# Fitting an antibody to a YopX domain protein

How does an antibody grip a surface where greasy side chains lie among acids and bases, many of them on loops? It must cover the nonpolar parts without stranding a charge away from water. Our target, a YopX protein domain-containing protein from Bacteroidota, poses this problem.

Target: MTPRFKVDFNEWLEDDIVLFSQSDVRKDVYGNEHFLTEGLRIEICEIDYDEAGNRDDLWASGYVTVCNIPNFAYVKWCCKIDNKEVKHIGKAAY

Starting antibody Fv: VH: QVQLQQSGPRLVRPSQTLSLTCAISGDSLDSLLIRWSWIRQSPSRGLEWLGRTAFRMRRDDDYAVSVKSRITVNPDTSRNQFTLQLNSVTPEDTALYYCARQGSSSVLDYYDLDYWGQGTLVTVSS VL: QSALTQPASVSGSPGQSITISCTGTSSDVDDFDDVSWYQQHPDKAPKVLLYEDSTRSSGVSSRFSGSKSGNTASLTISGLQAEDQADYHCSSRFSTRRLVFGGGTKLTVL

The predicted pose of the binder on its target:
């Protein structure tokens, strides 16, 4: 099962890179720890709401890759999102 | 030693724009993944987070829902300062205003308001 | 936007432990995330004590501890001292990156 991690989509750089981690270990949304390596398949999400107040979270799939972005050297890992695509999902899709 | 020094007028008339400035020393305004925020405090509402500087582009969630139609928070990197502008003020905007440094949430280890300015009491009255 | 509920006041004697609660009023517990606690003495700006529910800020005494269960977070102060007399505020993340504060709790040390 592809692990899912909470991120801040304000940290979305370029069309397809989201900042992910300073360290080699990160807990997923279920509390399980994962060791991060180049190419690890992941999902990333952020809680959001529509105008009616219903859950309408942001979601993307992608993989862990070394951040090689100037001015963010202290961030080791990024997520490269598939197809430059961020979707909306409901809470039930967890 | 991060220090935040506030300045700006203490009296503002209703319908005018409240403008405050926060000068930063011991850190840089454009430090990566740091946001610079404004908070206000009143006896009736307590502490109220108002908004923060943008990361690259302005986002809807950079401002509190209650003020997002009237607020602007702008950086001035040349002076290492950021400003609050709150339009169309009413007496309900009377409060003690603070600036603060706000950490980023998903990558950095701080998700809090760790350094605060001294506070500026702003009264809105005719 | 959902308010956070705190008791208006609590009191304790030197050496005792006290607990201050912070309860989210939203039906979705995910709206009650990344709880922080701030101490504010009279005429001073708030000072962060805890963030991420229970992580102490640098230089904060181990007498301050935090926990969260469901939509309720707690700040516990053990070994109460006169200098702990202050207002205490909780905050949490709402929506993506917006912050909300509780109404504050006045701690009196008798």
């Amino acid at each position: 099962m592809t692990p899912r991690f909470k991120v801040d989509f304000n940290e979305w750089l370029e069309d397809d890179i989201v900042l992910f981690s300073q360290s080699d270990v990160r807990k997923d949304v279920y509390g399980n720890e994962h060791f991060l390596t180049e190419g690890l398949r992941i999902e990333i999400c952020e809680i959001d709401y529509d105008e009616a107040g219903n859950r309408d979270d942001l979601w993307a799939s992608g993989y862990v890759t070394v951040c090689n972005i100037p001015n963010f050297a202290y961030v080791k890992w990024c997520c490269k999102i598939d197809n430059k695509e961020v979707k909306h999902i409901g809470k039930a899709a967890y | 030693q991060v220090q935040l020094q506030q300045s700006g007028p203490r009296l503002v008339r209703p319908s005018q724009t409240l403008s405050l400035t926060c000068a930063i020393s011991g850190d840089s305004l454009d430090s990566l993944l740091i946001r610079w925020s404004w908070i206000r405090q009143s006896p009736s509402r307590g502490l109220e987070w108002l908004g923060r500087t943008a990361f690259r582009m302005r986002r809807d969630d950079d401002y509190a829902v209650s003020v997002k139609s009237r607020i602007t928070v702008n950086p001035d990197t040349s002076r290492n300062q950021f400003t609050l502008q709150l339009n169309s003020v009413t007496p309900e905007d009377t409060a003690l205003y603070y600036c603060a440094r706000q950490g980023s949430s998903s990558v950095l280890d701080y998700y809090d308001l760790d350094y605060w300015g001294q506070g500026t009491l702003v009264t809105v009255s005719s | 936007q959902s308010a956070l509920t705190q008791p208006a006041s609590v009191s304790g004697s030197p050496g005792q432990s006290i607990t201050i609660s912070c309860t989210g009023t939203s039906s979705d517990v995910d709206d009650f995330d990344d709880v922080s606690w701030y101490q504010q003495h009279p005429d001073k700006a708030p000072k962060v004590l805890l963030y991420e529910d229970s992580t102490r800020s640098s230089g904060v005494s181990s007498r301050f501890s935090g926990s969260k269960s469901g939509n309720t977070a707690s700040l516990t102060i053990s070994g109460l001292q006169a200098e702990d007399q202050a207002d205490y505020h909780c905050s949490s993340r709402f929506s993506t990156r917006r912050l909300v504060f509780g109404g504050g709790t006045k701690l009196t040390v008798l």

Numbering is sequential along each chain. All structures and outcomes here are computed predictions, untested by experiment. Each mutant is built on the best design so far and compared with it.

## Heavy-chain Ser106Tyr

Q: A colleague expects Ser106Tyr to weaken binding. Do you agree?

A: No, predicted binding is far stronger, and we keep the substitution. In CDR-H3, serine touches target Val7, while tyrosine also lies against Lys6. The ring probably covers more nonpolar surface, including the lysine's hydrocarbon stem. Next door, heavy-chain Val107 gains a backbone hydrogen bond with target Gln22.

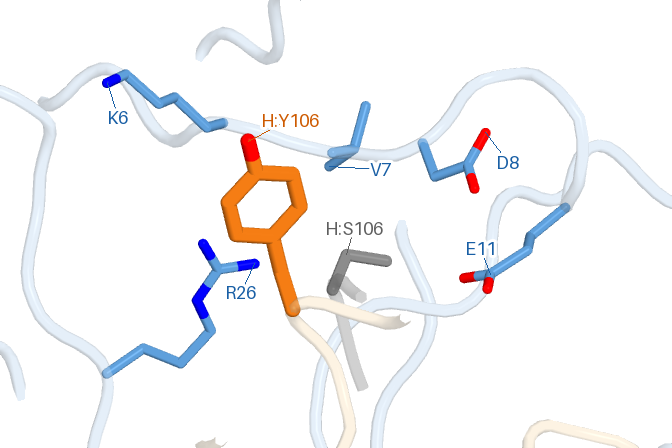
Heavy-chain Ser106Tyr, old side chain gray and new orange, with target Lys6, Val7 and Asp8 in blue. These views use one predicted model apiece and draw its polar contacts as dashes; the discussion ignores those that don't recur across predictions.

## Heavy-chain Phe55Ala; light-chain Arg93Lys, Arg97Gln

Q: Does this mutant bind less well?

A: Yes, far less well in the model. Alanine keeps target Asn10 but loses Glu11 and Phe72. Both arginines' salt bridges to target Glu46 vanish, as does Arg97's to Asp8. Any of these losses could contribute.

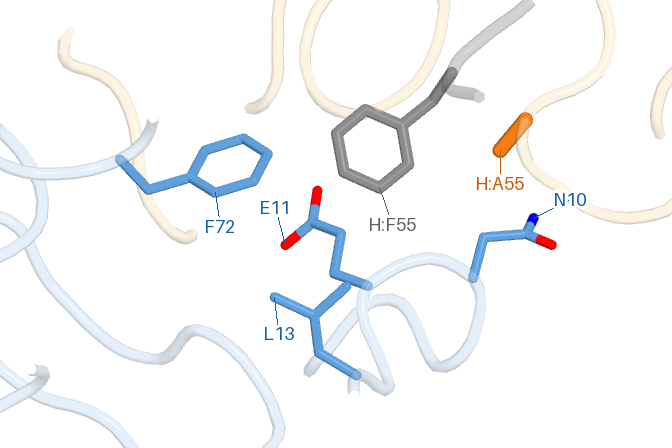
Heavy-chain Phe55Ala beside target Asn10, Glu11 and Phe72.

## Heavy-chain Arg35Thr

Q: Does Arg35Thr hurt or help?

A: It hurts predicted binding. This CDR-H1 arginine only grazes target Asp8 and Asn10, and threonine makes no lasting contact. The cost may be indirect, since heavy-chain Phe55 lets go of target Asn10 and Glu11.

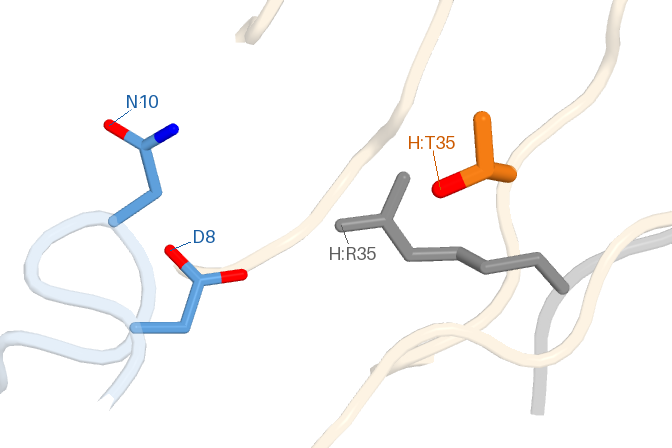
Heavy-chain Arg35Thr near target Asp8 and Asn10.

## Heavy-chain Leu33Phe

Q: My colleague thinks Leu33Phe binds more poorly. What is your view?

A: The model agrees, by a large margin. Leucine in CDR-H1 nestles among target Glu11, Leu19, Phe72 and Tyr74. Phenylalanine adds Val75, but heavy-chain Leu32, Phe55 and Arg59 each lose an interaction, suggesting that the ring displaces its neighbours.

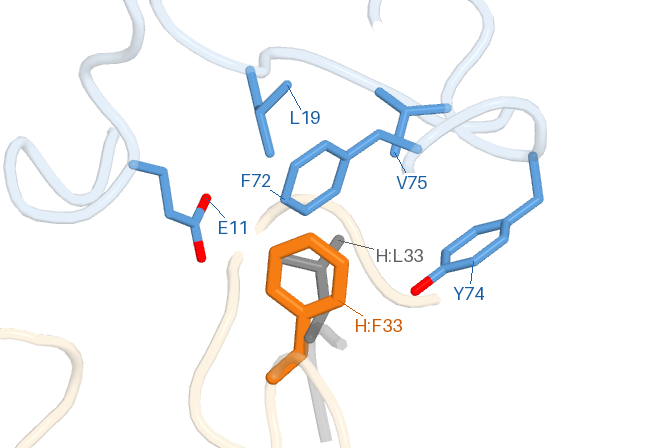
Heavy-chain Leu33Phe among target Leu19, Phe72, Tyr74 and Val75.

## Heavy-chain Arg56Tyr; light-chain Asp28Tyr, Asp33Tyr

Q: Is binding weaker with these tyrosines?

A: Yes, it is predicted to be weaker. Tyr56 keeps target Leu13 and adds Phe72. However, replacing Asp28 removes salt bridges to target Arg55 and Lys91, and replacing Asp33 removes the bridge to Lys6. The lost charge pairing plausibly outweighs the new packing.

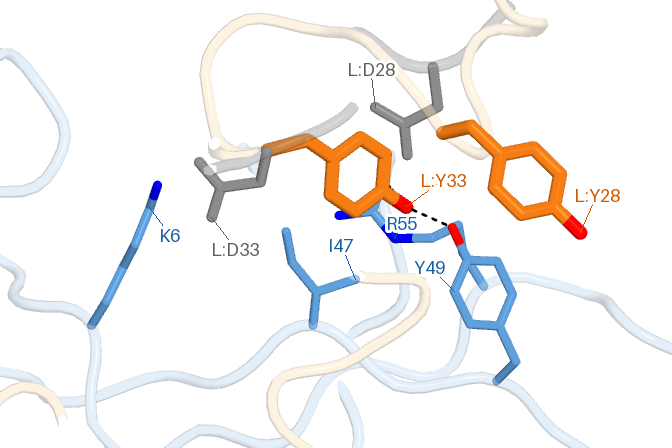
Light-chain Asp28Tyr and Asp33Tyr, old binder overlaid on the new pose, with target Lys6, Ile47, Tyr49 and Arg55.

## Heavy-chain Phe55Leu, Arg56Phe; light-chain Arg97Asn

Q: Do these substitutions help or hurt?

A: They hurt, by the prediction. In CDR-H2, Leu55 retains only target Glu11, although Phe56 picks up Asn10. Asparagine cannot replace Arg97's salt bridges to target Asp8 and Glu46. We cannot separate these effects.

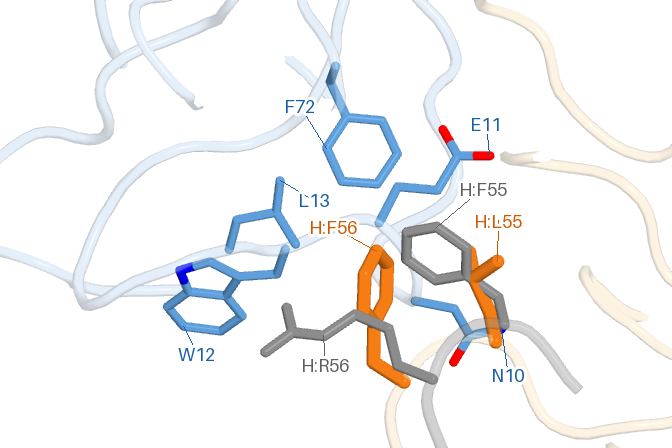
Heavy-chain Phe55Leu and Arg56Phe beside target Asn10, Glu11, Leu13 and Phe72.

## Heavy-chain Leu33Ile, Tyr106Glu; light-chain Arg97Asn

Q: Is it true, as a colleague suspects, that this mutant binds more poorly?

A: Yes, modelled binding falls, and the pose shifts. Ile33 loses target Glu11 and Leu19, Glu106 loses Val7, and Asn97 leaves Asp8 and Glu46. Isoleucine matches leucine in size, so its branching may matter, though this mutant cannot establish that.

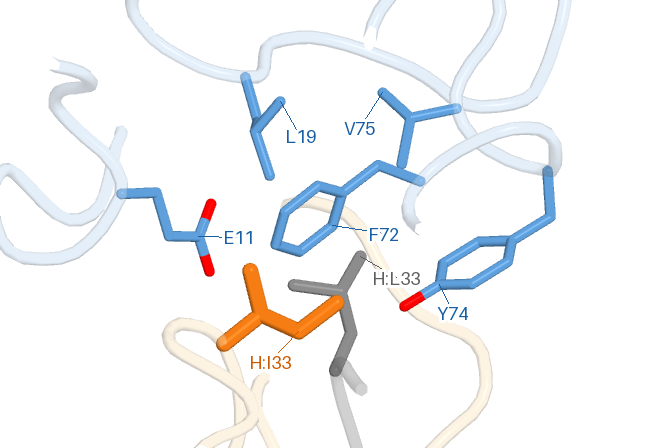
Heavy-chain Leu33Ile with target Glu11, Leu19, Phe72 and Tyr74.

## Heavy-chain Tyr111Lys; light-chain Phe94Pro, Arg97His

Q: Does this combination bind less well?

A: No, it is predicted to bind better, and all three substitutions carry forward. In CDR-L3, histidine trades arginine's salt bridges for a hydrogen bond and packing with target Asp8. Binder positions 111 and 94 have no stable target contact before or after. They may reshape their loops, as heavy-chain Asp109 now rests against target Gln22, and light-chain Thr96 against Asp8. The credit belongs to the set.

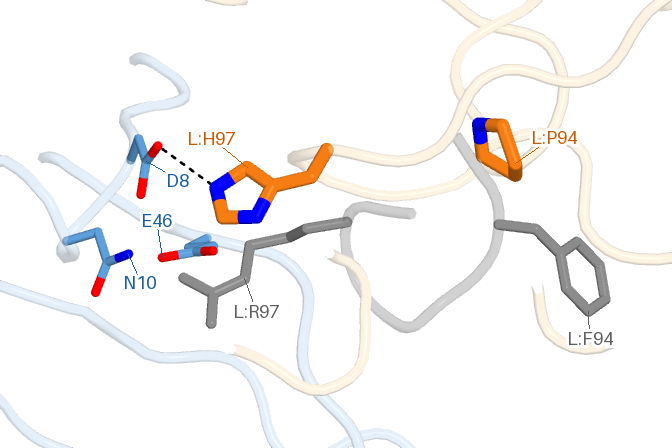
Light-chain Arg97His and Phe94Pro with target Asp8, Asn10 and Glu46.

## Heavy-chain Leu32Pro, Met57Leu, Asp109Gln

Q: Would you say this trio hurts or helps?

A: It greatly hurts computed binding. Pro32 still meets target Phe72 and Leu57 stays peripheral, but Gln109 drops the hydrogen bonds to target Gln22 and Ser23. Proline might also strain CDR-H1.

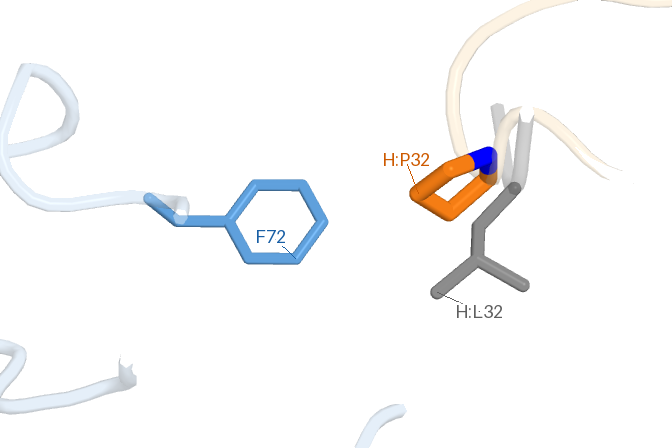
Heavy-chain Leu32Pro near target Phe72, old binder overlaid on the new pose.

## Heavy-chain Leu33Phe in the updated design

Q: My colleague expects Leu33Phe to weaken this design. Does it?

A: Yes, predicted binding drops sharply. The ring loses leucine's contact with target Tyr74, and heavy-chain Asp109 loses its hydrogen bonds to target Gln22 and Ser23. Extra bulk again seems to disturb the wider interface.

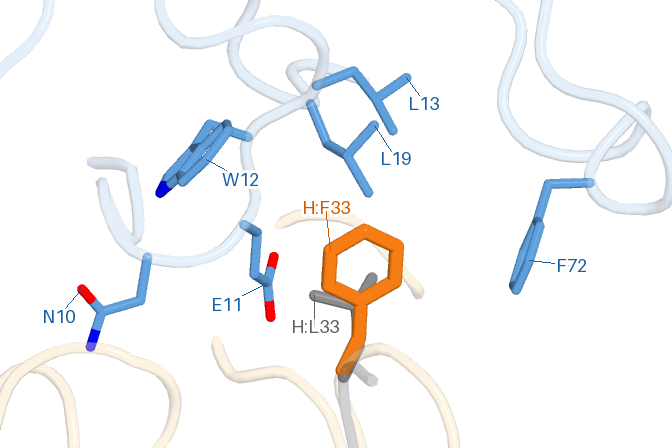
Heavy-chain Leu33Phe with target Glu11, Leu19 and Phe72, old binder overlaid on the new pose.

## Heavy-chain Gly103Val, Asp109Pro; light-chain Asp31Ser

Q: Does this mutant hold the target less well?

A: No, modelled binding improves, and we keep all three. Val103 and Ser31 make no persistent target contact, and Pro109 gives up aspartate's hydrogen bonds. Elsewhere, light-chain Asp28 regains a hydrogen bond to target Tyr49, and light-chain Asp30 a salt bridge to Lys91. Valine and proline may stiffen CDR-H3, but the substituted residues' own contacts do not explain the gain.

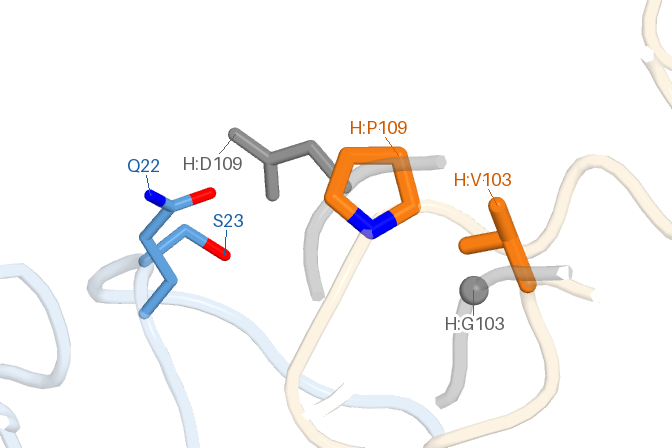
Heavy-chain Asp109Pro and Gly103Val with target Gln22 and Ser23.

## Heavy-chain Leu33Phe, Pro109Glu, Asp112Tyr

Q: Is this set a help or a hindrance?

A: A large hindrance, the model says. Phe33 exchanges target Phe72 for Val75, Glu109 reaches target Arg26, and Tyr112 stays unengaged. Heavy-chain Val107 loses its backbone bond to target Gln22. Phenylalanine is the natural suspect, given its effect alone.

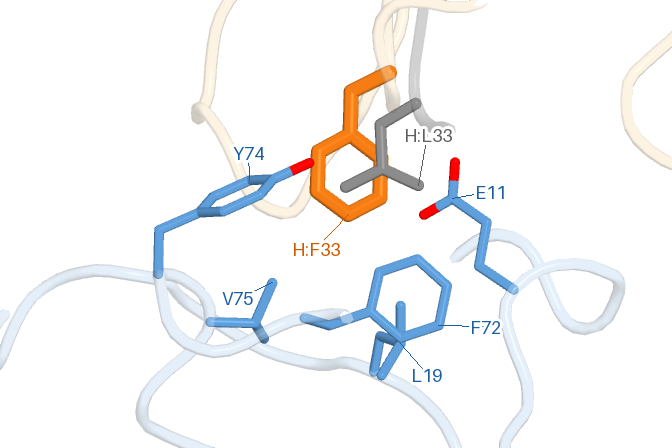
Heavy-chain Leu33Phe beside target Leu19, Phe72, Tyr74 and Val75.

## Heavy-chain Tyr106Glu

Q: A colleague thinks Tyr106Glu loosens binding. Would you agree?

A: Yes, the predicted loss is large. Glutamate still touches target Lys6 and Val7, but forms no salt bridge with the lysine. It probably pays to shed water while covering less surface than the ring.

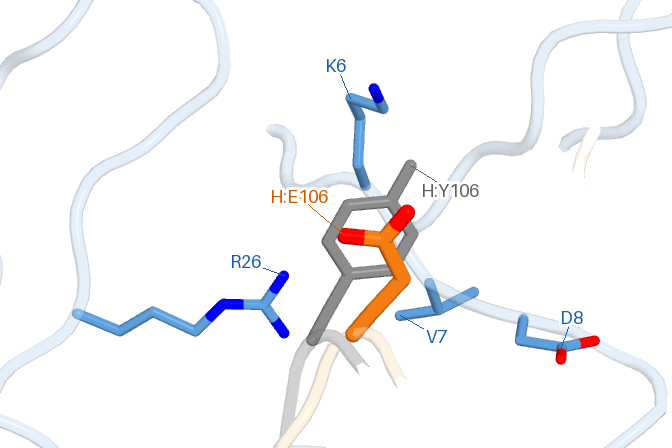
Heavy-chain Tyr106Glu with target Lys6, Val7, Asp8 and Arg26.

## Heavy-chain Val107Leu

Q: Does the Val107Leu mutant bind less well?

A: Yes, less well as computed. Both side chains touch target Leu19, Phe20, Ser21 and Val75, but leucine loses the backbone pairing with Gln22. Its length may push CDR-H3 outward.

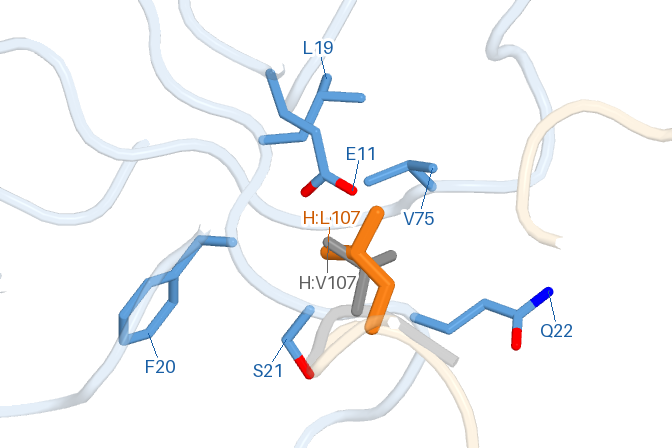
Heavy-chain Val107Leu among target Leu19, Phe20, Gln22 and Val75.

## Heavy-chain Arg59Pro

Q: Does Arg59Pro help or hurt?

A: It is predicted to hurt. This CDR-H2 arginine forms salt bridges with target Asp8 and Glu46 and a hydrogen bond with Asn10. Proline supplies none of these, which likely explains the decline.

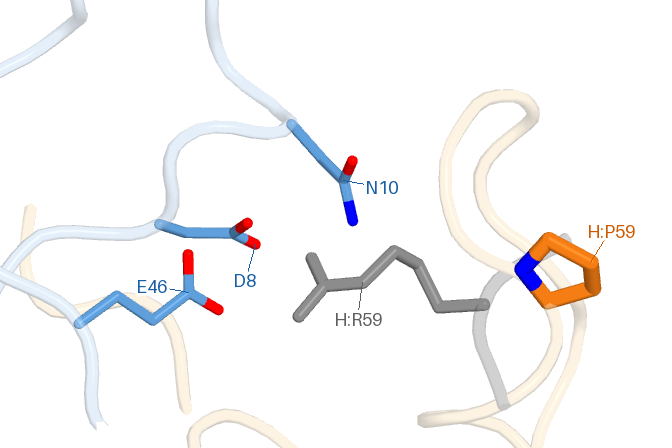
Heavy-chain Arg59Pro with target Asp8, Asn10 and Glu46.

## Heavy-chain Tyr106Gln

Q: Is my colleague justified in expecting weaker binding from Tyr106Gln?

A: Yes, it is far weaker in the model. Glutamine keeps the contacts with target Lys6 and Val7. Since a neutral side chain suffers too, the missing ring seems a better explanation than charge at this position.

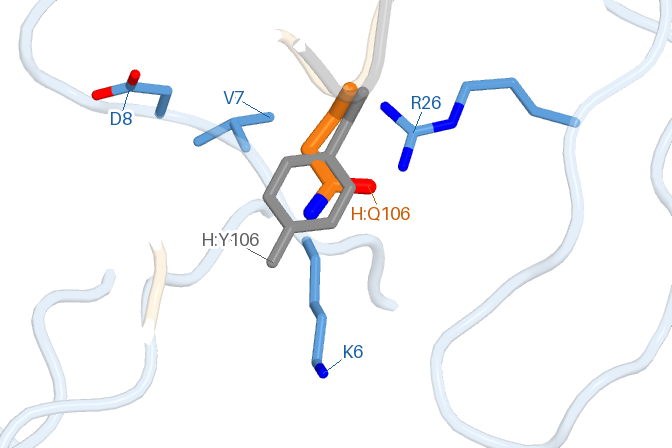
Heavy-chain Tyr106Gln beside target Lys6 and Val7.

## Heavy-chain Tyr106Lys, Pro109Asn; light-chain Asp33Trp

Q: Is this mutant a poorer binder?

A: Yes, far poorer by prediction. Lys106 loses tyrosine's packing and only skims target Lys6 and Arg26, both also positive. Trp33 touches target Lys6 and Ile47 but forfeits the salt bridge, while Asn109 merely brushes target Ser23. Losing the tyrosine probably contributes.

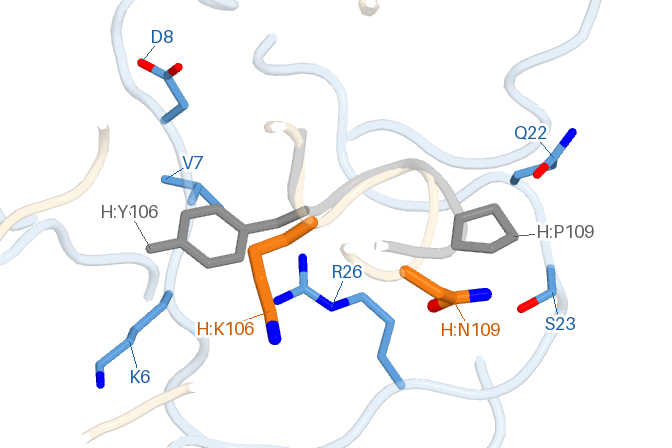
Heavy-chain Tyr106Lys and Pro109Asn with target Lys6, Ser23 and Arg26.

## Heavy-chain Val107Leu; light-chain Asp30Glu, His97Glu

Q: Do these substitutions hurt or help?

A: They hurt predicted binding badly. Glu30 preserves the salt bridges to target Arg55 and Lys91, but Glu97 brings negative charge beside target Asp8 and Glu46. Repulsion plausibly adds to the cost of Val107Leu.

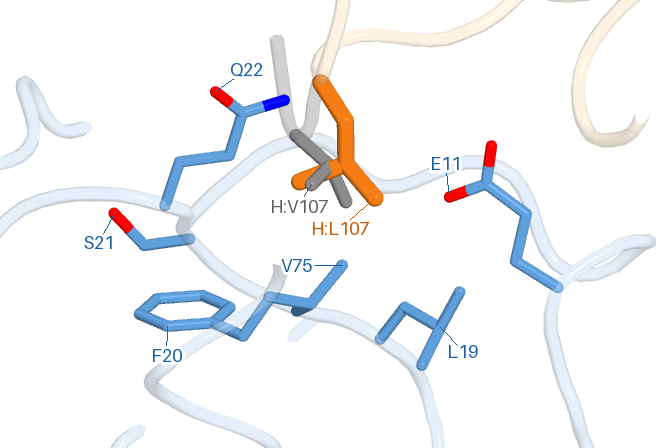
Heavy-chain Val107Leu beside target Leu19, Ser21, Gln22 and Val75.

## What this target wants

The best design overall carries heavy-chain Gly103Val, Ser106Tyr, Asp109Pro and Tyr111Lys, with light-chain Asp31Ser, Phe94Pro and Arg97His. It is predicted to bind far better than the start.

Final design: VH: QVQLQQSGPRLVRPSQTLSLTCAISGDSLDSLLIRWSWIRQSPSRGLEWLGRTAFRMRRDDDYAVSVKSRITVNPDTSRNQFTLQLNSVTPEDTALYYCARQVSSYVLPYKDLDYWGQGTLVTVSS VL: QSALTQPASVSGSPGQSITISCTGTSSDVDSFDDVSWYQQHPDKAPKVLLYEDSTRSSGVSSRFSGSKSGNTASLTISGLQAEDQADYHCSSRPSTHRLVFGGGTKLTVL

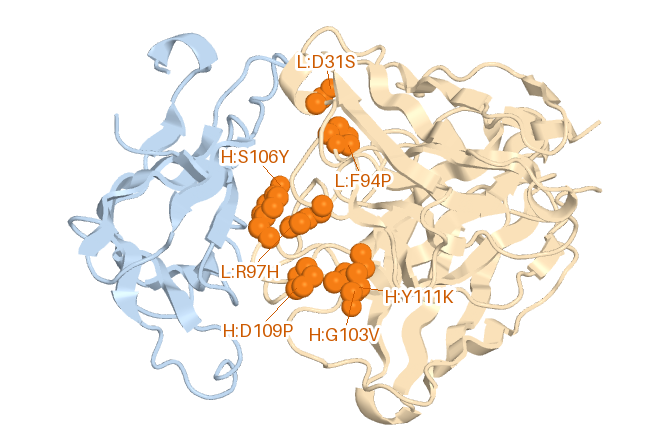
The final complex, target pale blue and binder pale orange, with side chains that differ from the start as orange spheres.

The predictions favor an aromatic ring at heavy-chain 106, where tyrosine covers target Lys6 and Val7. Around target Leu19 they favor closely sized aliphatic residues: heavy-chain Leu33 and Val107, the latter pairing its backbone with target Gln22. Heavy-chain Arg35 and Phe55 also appear worth keeping.

For the charged regions, they favor heavy-chain Arg59 facing target Asp8 and Glu46. Evidence from combined substitutions supports light-chain His97 beside target Asp8, light-chain acids at 28 and 30 facing target Arg55 and Lys91, and light-chain Asp33 facing target Lys6.

They disfavor extra bulk at heavy-chain 33 or 107, flexible polar side chains at heavy-chain 106, and probably an acid at light-chain 97.